The binder, an antibody Fv, covered a mostly helical surface of a Bacteroidota protein containing a co-chaperone DjlA N-terminal domain, where a hydrophobic patch lies among charged side chains. All structures and binding outcomes described here were computed, and none was measured experimentally.

Target sequence: MLTSRPFWDGIGGLAYAFAKADQNISPEEMRAFAEKIEKSFRHIPTNFPGRAEAILQLFYTLDYPPEKAYAEALQNLSTVKEEVRNYRFDILDVFRTVIGADGLLHPKEEEFLRRLDADLARISE

Starting binder: VH: QVHLEESGGGLVKPGGSLRLSCVASGFTFSDSLMSWIRQAPGKGLEWLSYILSSGRSTSNADSMKGRFTISRDNARSSLYLQVHSLRVEDTAVYYCARFGFRMSRSSKLEFHWGQGTLVTVSS VL: QSALTQPPSASGTPGQRVTISCSGSSSKIDLDFVHWYQQLPGTAPKLLIYSSDNRASGVPDRFSGSRSGTSASLAISGLRSEDEADYYCAALDLSEVMLVFGTGTKVTVL

A model of the two together, with the target as the first chain:
């Protein structure tokens, strides 16, 4: 299933909201995170390659509010519910893998993943 | 010290092409989101496009769609703007800019601009 | 056309307070998250205010930003002759994921 622009605007916003929860992320760390997000989603067919990376880097560069980014990401995803239904578990698996790369999930990371799971389930209904 | 130096401007006829260059120093260019902004004489600022650290370009202003290409060479710390099919309304000072930057969470946000290069489109 | 509108000019005498508004469509432009730039004559623009009310490095506290309803504002208190410049707001167009500038305001110190 080919994914559209609102799908990737959503993914980018979610990634940004997670990254800024740390509040100490450096420009170098953010660049590495953005590249990892882009690479990790390459298996999903799209007409909008690099869109999520662009959203993430631009929001970081402009110091966008992370809770606003999360809310707007869900709004974008809610406009493409069929795509979310089709790729819900891919989204969760990528975020779980990227967040848990050091082998352990911290309490805030587990909370983010629980919130995301519930929110994507609601959109997928 | 952060320095951005634009070049490649000049006088061209309508329908012509130019390649603008920007050489950066004083920061890690390959980590930075870069952009081109222009200002027509006596007019305001117009954000044309930005380019990711990876070299992927994203958004272009409607006025430039299909006529210009933003690119970068991270090995040379250089940003480029190739413009084709120039029109009189493209006459402007073209600025290279490094968007938003923090050294740390407690640091204030900074933006860096070059001095600009003038493009004049006239027959 | 620009999606952000500013008054074309504003003026005051030394020591006065000058306020510049920035307004636009609420459907595509994020006015909750506005930047302000100062452009002195013959120079490149310089960031003054980011994220509506945060001062950039080296910016005196007589410059302040705020937001009310569907507009944002820049205020210059204790106006000085060196404040004579053009001032631009900027905001993110969320649909295109690009920055858009306001129409600009020329501030004159009388």
């Amino acid at each position: 299933m080919l994914t559209s622009r609102p799908f990737w605007d959503g993914i980018g916003g979610l990634a940004y909201a997670f990254a800024k929860a740390d509040q100490n992320i450096s420009p170098e760390e953010m660049r590495a995170f953005a590249e990892k997000i882009e690479k990790s989603f390459r298996h999903i067919p799209t007409n909008f390659p690099g869109r999520a990376e662009a959203i993430l880097q631009l929001f970081y560069t402009l110091d966008y509010p992370p809770e606003k980014a999360y809310a707007e990401a869900l709004q974008n995803l809610s406009t493409v519910k069929e795509e979310v239904r089709n790729y819900r578990f891919d989204i969760l698996d990528v975020f779980r893998t990227v967040i848990g790369a050091d082998g352990l999930l911290h309490p805030k990371e587990e909370e983010f993943l629980r919130r995301l799971d519930a929110d994507l389930a609601r959109i997928s209904e | 010290q952060v320095h951005l130096e634009e070049s490649g401007g000049g006088l061209v006829k309508p329908g012509g092409s130019l390649r603008l260059s920007c050489v950066a120093s004083g920061f890690t260019f390959s980590d930075s989101l870069m952009s081109w902004i222009r200002q027509a004489p006596g007019k305001g600022l117009e954000w044309l496009s930005y380019i990711l650290s990876s070299g992927r370009s994203t958004s272009n202003a409607d006025s430039m769609k299909g006529r210009f290409t933003i690119s970068r060479d991270n090995a040379r710390s250089s940003l480029y703007l190739q413009v084709h099919s120039l029109r009189v309304e493209d006459t402007a000072v073209y600025y290279c800019a490094r968007f938003g930057f923090r050294m740390s969470r407690s640091s204030k946000l900074e933006f860096h601009w070059g001095q600009g290069t003038l493009v004049t489109v006239s027959s | 056309q620009s999606a952000l509108t500013q008054p074309p000019s504003a003026s005051g005498t030394p020591g006065q307070r000058v306020t510049i508004s920035c307004s636009g469509s609420s459907s595509k432009i994020d006015l909750d998250f506005v930047h302000w730039y100062q452009q002195l004559p013959g120079t490149a623009p310089k960031l003054l205010i980011y994220s509506s009310d945060n001062r950039a490095s080296g910016v005196p506290d007589r410059f302040s930003g705020s937001r009310s309803g569907t507009s944002a504002s820049l205020a210059i208190s204790g106006l000085r002759s060196e404040d004579e410049a053009d001032y631009y707001c900027a905001a993110l167009d969320l649909s295109e994921v690009m920055l858009v500038f306001g129409t600009g305001t020329k501030v004159t110190v009388l």

Residues are numbered sequentially along each chain, rather than by an antibody scheme. At the start, light-chain CDR-L3 lay over target I55, L58, F59 and L62, while heavy-chain CDR-H2 rested on target E53, A54 and Q57. Salt bridges to target R5, R31, E38, E53, D63 and K68 surrounded this area.

## Design 1

The heavy chain changed from D to N at position 31 and T to I at position 58. The predicted grip on the target was far tighter than at the start, and both changes were kept. In CDR-H1, N31 traded a salt bridge to target R31 for a hydrogen bond and packed against target P27 and E28, where a neutral amide may sit more easily than an acid. In CDR-H2, T58 had only grazed target A54, whereas the greasier I58 packed against target R51 and A54. Either change could have driven the gain.

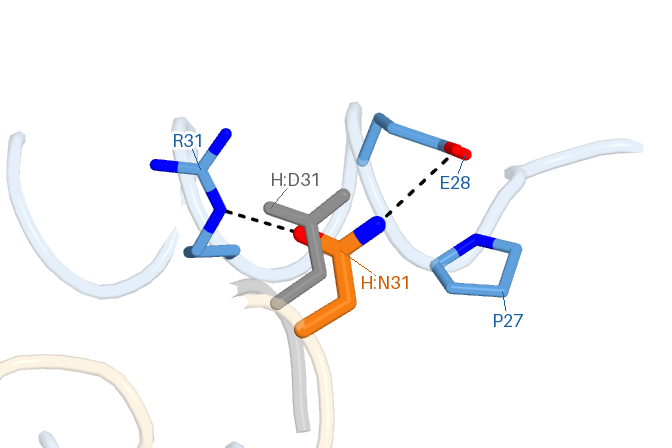
Heavy-chain D to N at position 31, with the old side chain gray, the new one orange, and target P27, E28 and R31 blue. The close-ups each come from a single predicted structure, whose polar contacts are dashed; some don't hold up in repeat predictions, and the text doesn't count them.

## Design 2

This design combined heavy-chain L to V at position 33, Y to R at position 50 and F to L at position 101 with light-chain D to G at position 30. Against the best design so far, the predicted outcome was a large loss. The complex could not be modelled reliably, leaving the new contacts unknown. Previously, heavy-chain L33 had touched target Q57 and L58, heavy-chain F101 had met target P27, and light-chain D30 had bonded to target Y64 and K68. Shrinking these side chains, or placing arginine near hydrophobic target L58, may have been costly.

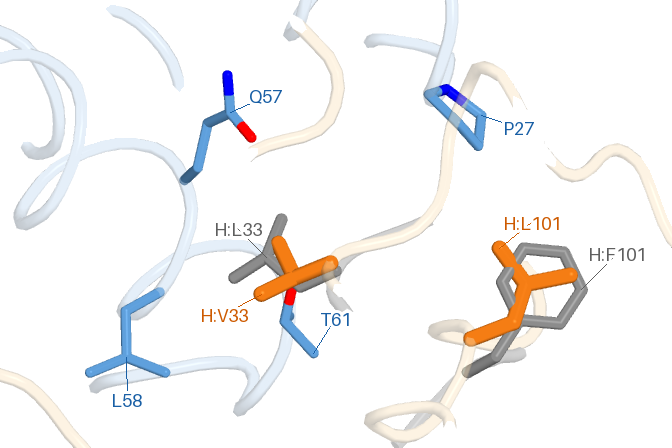
Heavy-chain L to V at position 33 and F to L at position 101, with target P27, Q57, L58 and T61.

## Design 3

The changes were heavy-chain L to K at position 52, S to G at position 54 and R to F at position 105, plus light-chain E to L at position 96. With these applied, predicted binding was greatly reduced. No dependable placement emerged. Heavy-chain L52 had packed against target E53, A54 and Q57, a site that may resist a buried charge, and glycine could not replace the hydroxyl that heavy-chain S54 offered target E53. The other replaced residues had been marginal contacts.

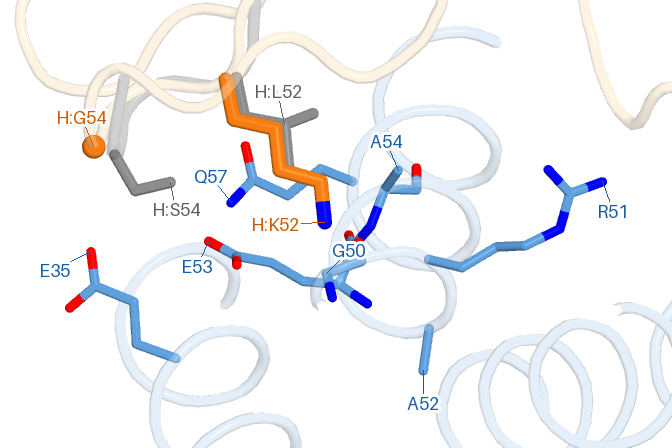
Heavy-chain L to K at position 52 and S to G at position 54, overlaid on the earlier pose beside target E35, G50 to A54, and Q57.

## Design 4

Heavy-chain S to T at position 53 and R to P at position 105 accompanied light-chain K to L at position 28 and L to R at position 31. The changes helped predicted binding, and all were carried forward. Heavy-chain T53 preserved serine's hydrogen bonds to target Q57 and added packing there, plausibly through its extra methyl group. In CDR-H3, P105 settled against target N24, which arginine had only brushed. Target R31 now hydrogen-bonded to heavy-chain S30 instead of N31. Neither light-chain position made lasting contact before or after.

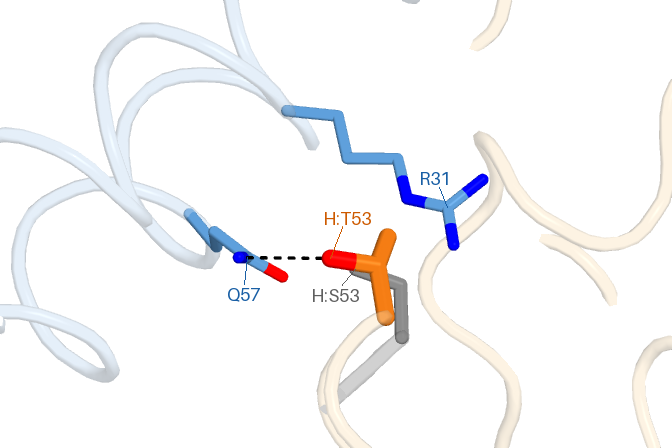
Heavy-chain S to T at position 53, with target R31 and Q57.

## Design 5

Heavy-chain L to F at position 52 joined light-chain L to I at position 92, S to G at position 95 and L to F at position 99. The variant showed a large loss in predicted affinity. The binder shifted, and heavy-chain F52 retained only target A54 from leucine's partners. Light-chain I92 exchanged target F59 and Y64 for L62, light-chain G95 lost a backbone hydrogen bond to target R5, and light-chain F99 left target L62. These hydrophobic sites therefore seemed sensitive to side-chain shape.

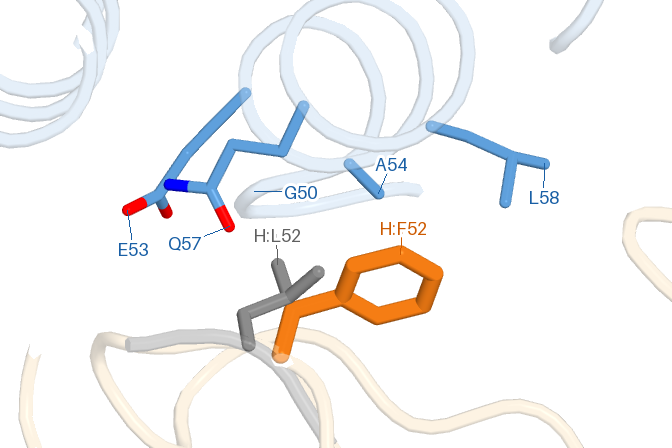
Heavy-chain L to F at position 52, with target G50, E53, A54, Q57 and L58.

## Design 6

This design made heavy-chain L to S at position 52 and light-chain N to S at position 54. Predicted binding went down sharply. Heavy-chain S52 hardly reached target A54 and Q57, and nearby packing on target R31 and G50 disappeared. A new salt bridge from light-chain E96 to target R5 did not compensate. Because light-chain position 54 had no stable contact in either form, losing leucine's nonpolar bulk was the likelier cause.

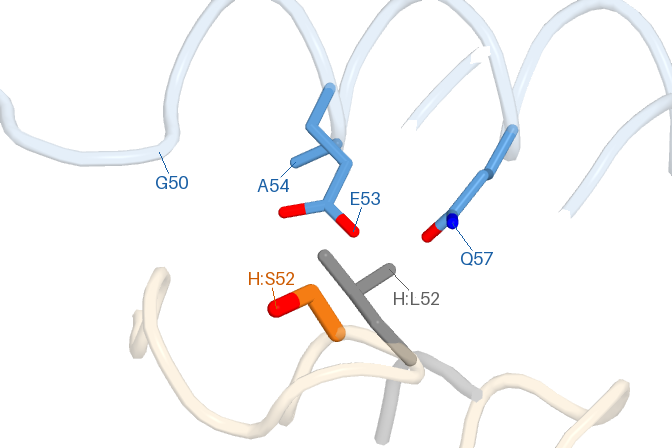
Heavy-chain L to S at position 52, with target G50, E53, A54 and Q57.

## Design 7

The heavy chain took N to D at position 31, R to G at position 56 and R to K at position 102, and the light chain S to D at position 95. The modelled grip was far looser than that of the best design so far. Heavy-chain D31 regained its salt bridge to target R31, while heavy-chain K102 and light-chain D95 preserved their predecessors' contacts. Heavy-chain G56, however, gave up salt bridges to target E38 and E53 and packing on target G50. Leaving that acidic pair without its arginine probably mattered most.

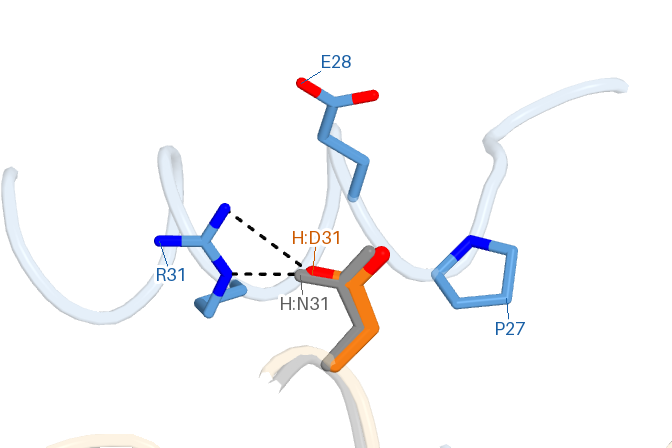
Heavy-chain N to D at position 31, with target P27, E28 and R31.

## Design 8

Heavy-chain L to A at position 52 and L to G at position 109 came with light-chain D to L at position 32 and F to S at position 33. The computed outcome was a large loss against the best design so far. In a displaced pose, heavy-chain A52 reached only target A54, and heavy-chain G109 lost target D63. Light-chain S33 made none of phenylalanine's contacts along target L62 to P65, and light-chain D30 released target Y64 and K68. Stripping bulk from several sites probably left too little packing.

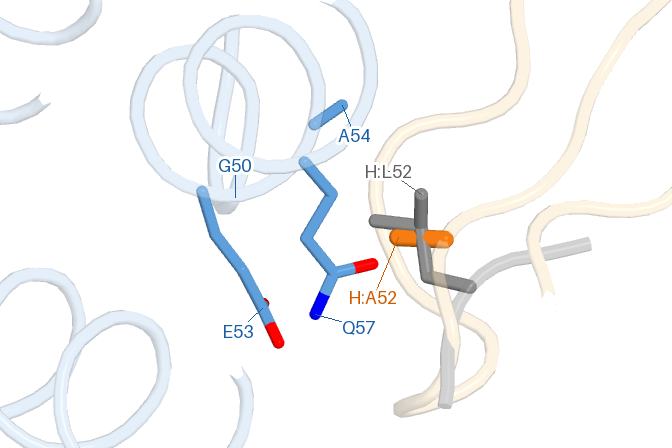
Heavy-chain L to A at position 52, with target G50, E53, A54 and Q57.

## Design 9

The changes were heavy-chain S to D at position 30, N to H at position 31 and L to N at position 33, with light-chain L to F at position 94. Binding was presumably much reduced. The modelled arrangement was too uncertain to show new contacts. Polar heavy-chain N33 may have been a poor substitute for leucine against target Q57, L58 and T61, but the other changes also altered residues touching target P27, E28, R31 and F59.

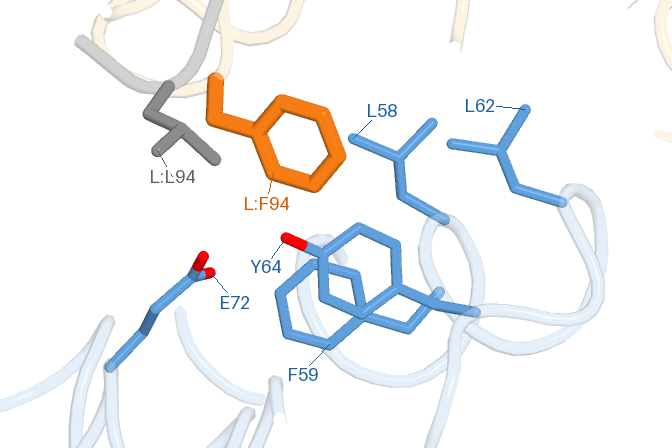
Light-chain L to F at position 94, with target L58, F59, L62, Y64 and E72.

## Design 10

Heavy-chain S to R at position 54 was paired with light-chain S to A at position 51. The pair hurt predicted binding. Heavy-chain R54 replaced serine's hydrogen bond to target E53 with a salt bridge and touched target E35, but heavy-chain R56 lost its own bridge to target E53. The arginines may have competed for that carboxylate. Light-chain A51 shed only faint contacts with target L62 and D63.

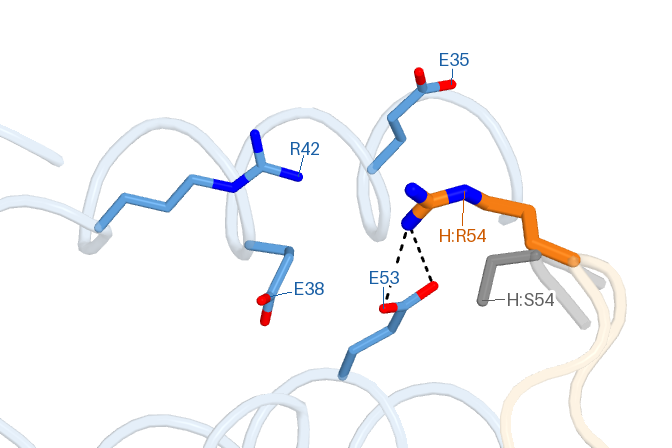
Heavy-chain S to R at position 54, with target E35, E38, R42 and E53.

## Design 11

This design carried heavy-chain S to A at position 54 and light-chain L to F at position 92. Its computed affinity fell steeply. Lacking a hydroxyl, heavy-chain A54 lost the hydrogen bond to target E53. Light-chain F92 touched target L58 and L62 but left F59 and Y64, as isoleucine had, suggesting that leucine's shape fitted better. Light-chain D30 also lost its bonds to target Y64 and K68.

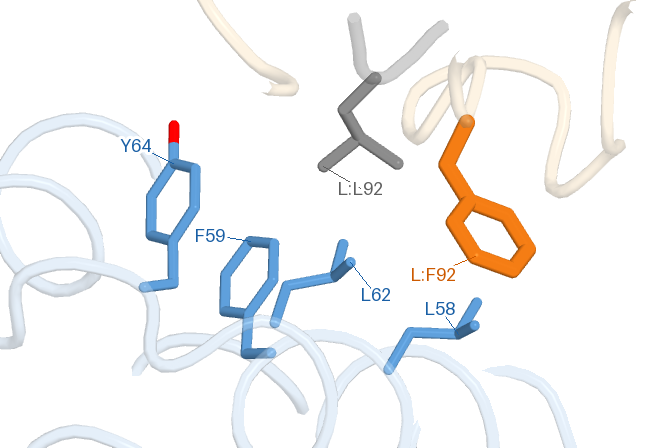
Light-chain L to F at position 92, with target L58, F59, L62 and Y64.

## Design 12

The heavy chain changed from S to Y at position 32 and F to Q at position 111. Predicted binding went up, and both changes were retained. Serine had made no lasting contact, whereas heavy-chain Y32 packed against target P27, and aromatic rings often pair well with proline. Heavy-chain Q111 gave up only a glancing contact with target L62. Tyrosine was the more evident explanation, though it was not tested alone.

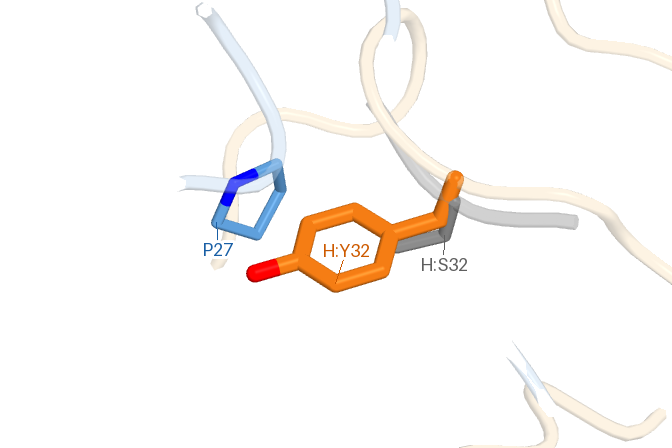
Heavy-chain S to Y at position 32, with target P27.

## Design 13

Heavy-chain N to D at position 31, Y to S at position 32 and R to G at position 56 joined light-chain L to I at position 94. The predicted grip was much looser than before. Heavy-chain S32 lost target P27, and heavy-chain G56 again abandoned target E38 and E53. Light-chain I94 lost packing on target F59 and a backbone hydrogen bond to target R51. The restored salt bridge from heavy-chain D31 to target R31 apparently could not offset this.

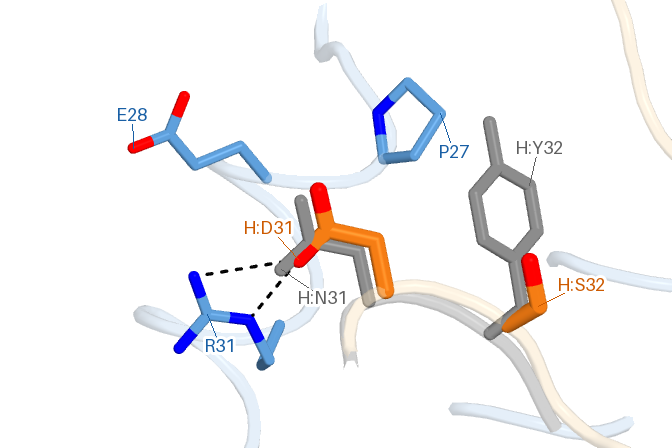
Heavy-chain N to D at position 31 and Y to S at position 32, with target P27, E28 and R31.

## Design 14

Heavy-chain Y to M at position 32 was combined with light-chain V to F at position 97. Relative to the best design so far, the predicted result was a loss. Heavy-chain M32 did not hold target P27, consistent with a preference for a ring there. Light-chain F97 extended valine's contact with target I55 to A54 and L58, but light-chain L92 lost target F59, so the added bulk may have disturbed neighboring packing.

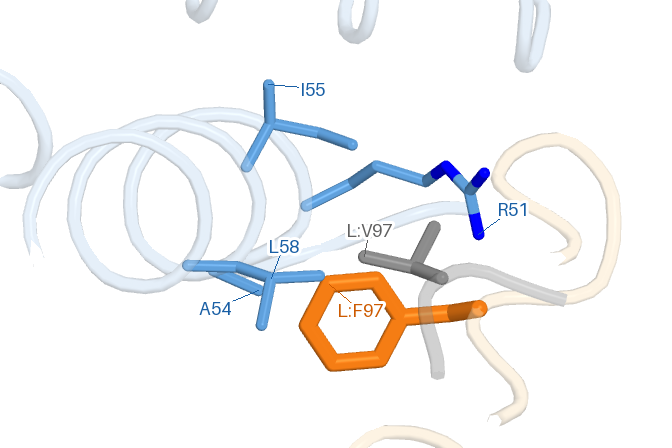
Light-chain V to F at position 97, with target R51, A54, I55 and L58.

## Final design and target preferences

Design 12 was the best overall, with a confidently modelled interface and far stronger predicted binding than the start. It accumulated the changes from designs 1, 4 and 12.

Final sequence: VH: QVHLEESGGGLVKPGGSLRLSCVASGFTFSNYLMSWIRQAPGKGLEWLSYILTSGRSISNADSMKGRFTISRDNARSSLYLQVHSLRVEDTAVYYCARFGFRMSPSSKLEQHWGQGTLVTVSS VL: QSALTQPPSASGTPGQRVTISCSGSSSLIDRDFVHWYQQLPGTAPKLLIYSSDNRASGVPDRFSGSRSGTSASLAISGLRSEDEADYYCAALDLSEVMLVFGTGTKVTVL

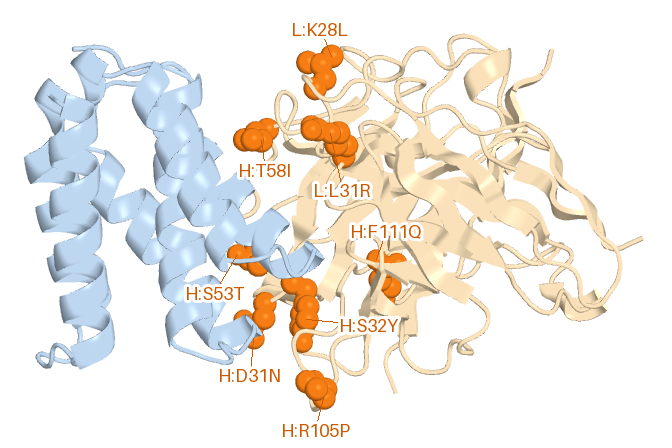
The final complex, with the target pale blue, the binder pale orange and side chains differing from the start as orange spheres.

Because changes always came in groups, preferences at single positions remained inferences. The predictions favored aliphatic packing across the central target helix: heavy-chain L33, L52 and I58 around target A54, Q57 and L58, and light-chain L92, L94, V97 and L99 over target I55, L58, F59 and L62. Around it, they favored heavy-chain N31 and aromatic Y32 at target P27, small hydroxyl-bearing heavy-chain T53 and S54 at target Q57 and E53, and basic heavy-chain R56 at target E38 and E53. On the light chain, they favored acidic D30 and aromatic F33 near target Y64 and K68. They disfavored replacing heavy-chain L52 with a smaller, aromatic or charged residue, removing heavy-chain R56 or adding another arginine beside it, and exchanging the CDR-L3 leucines for isoleucine or phenylalanine.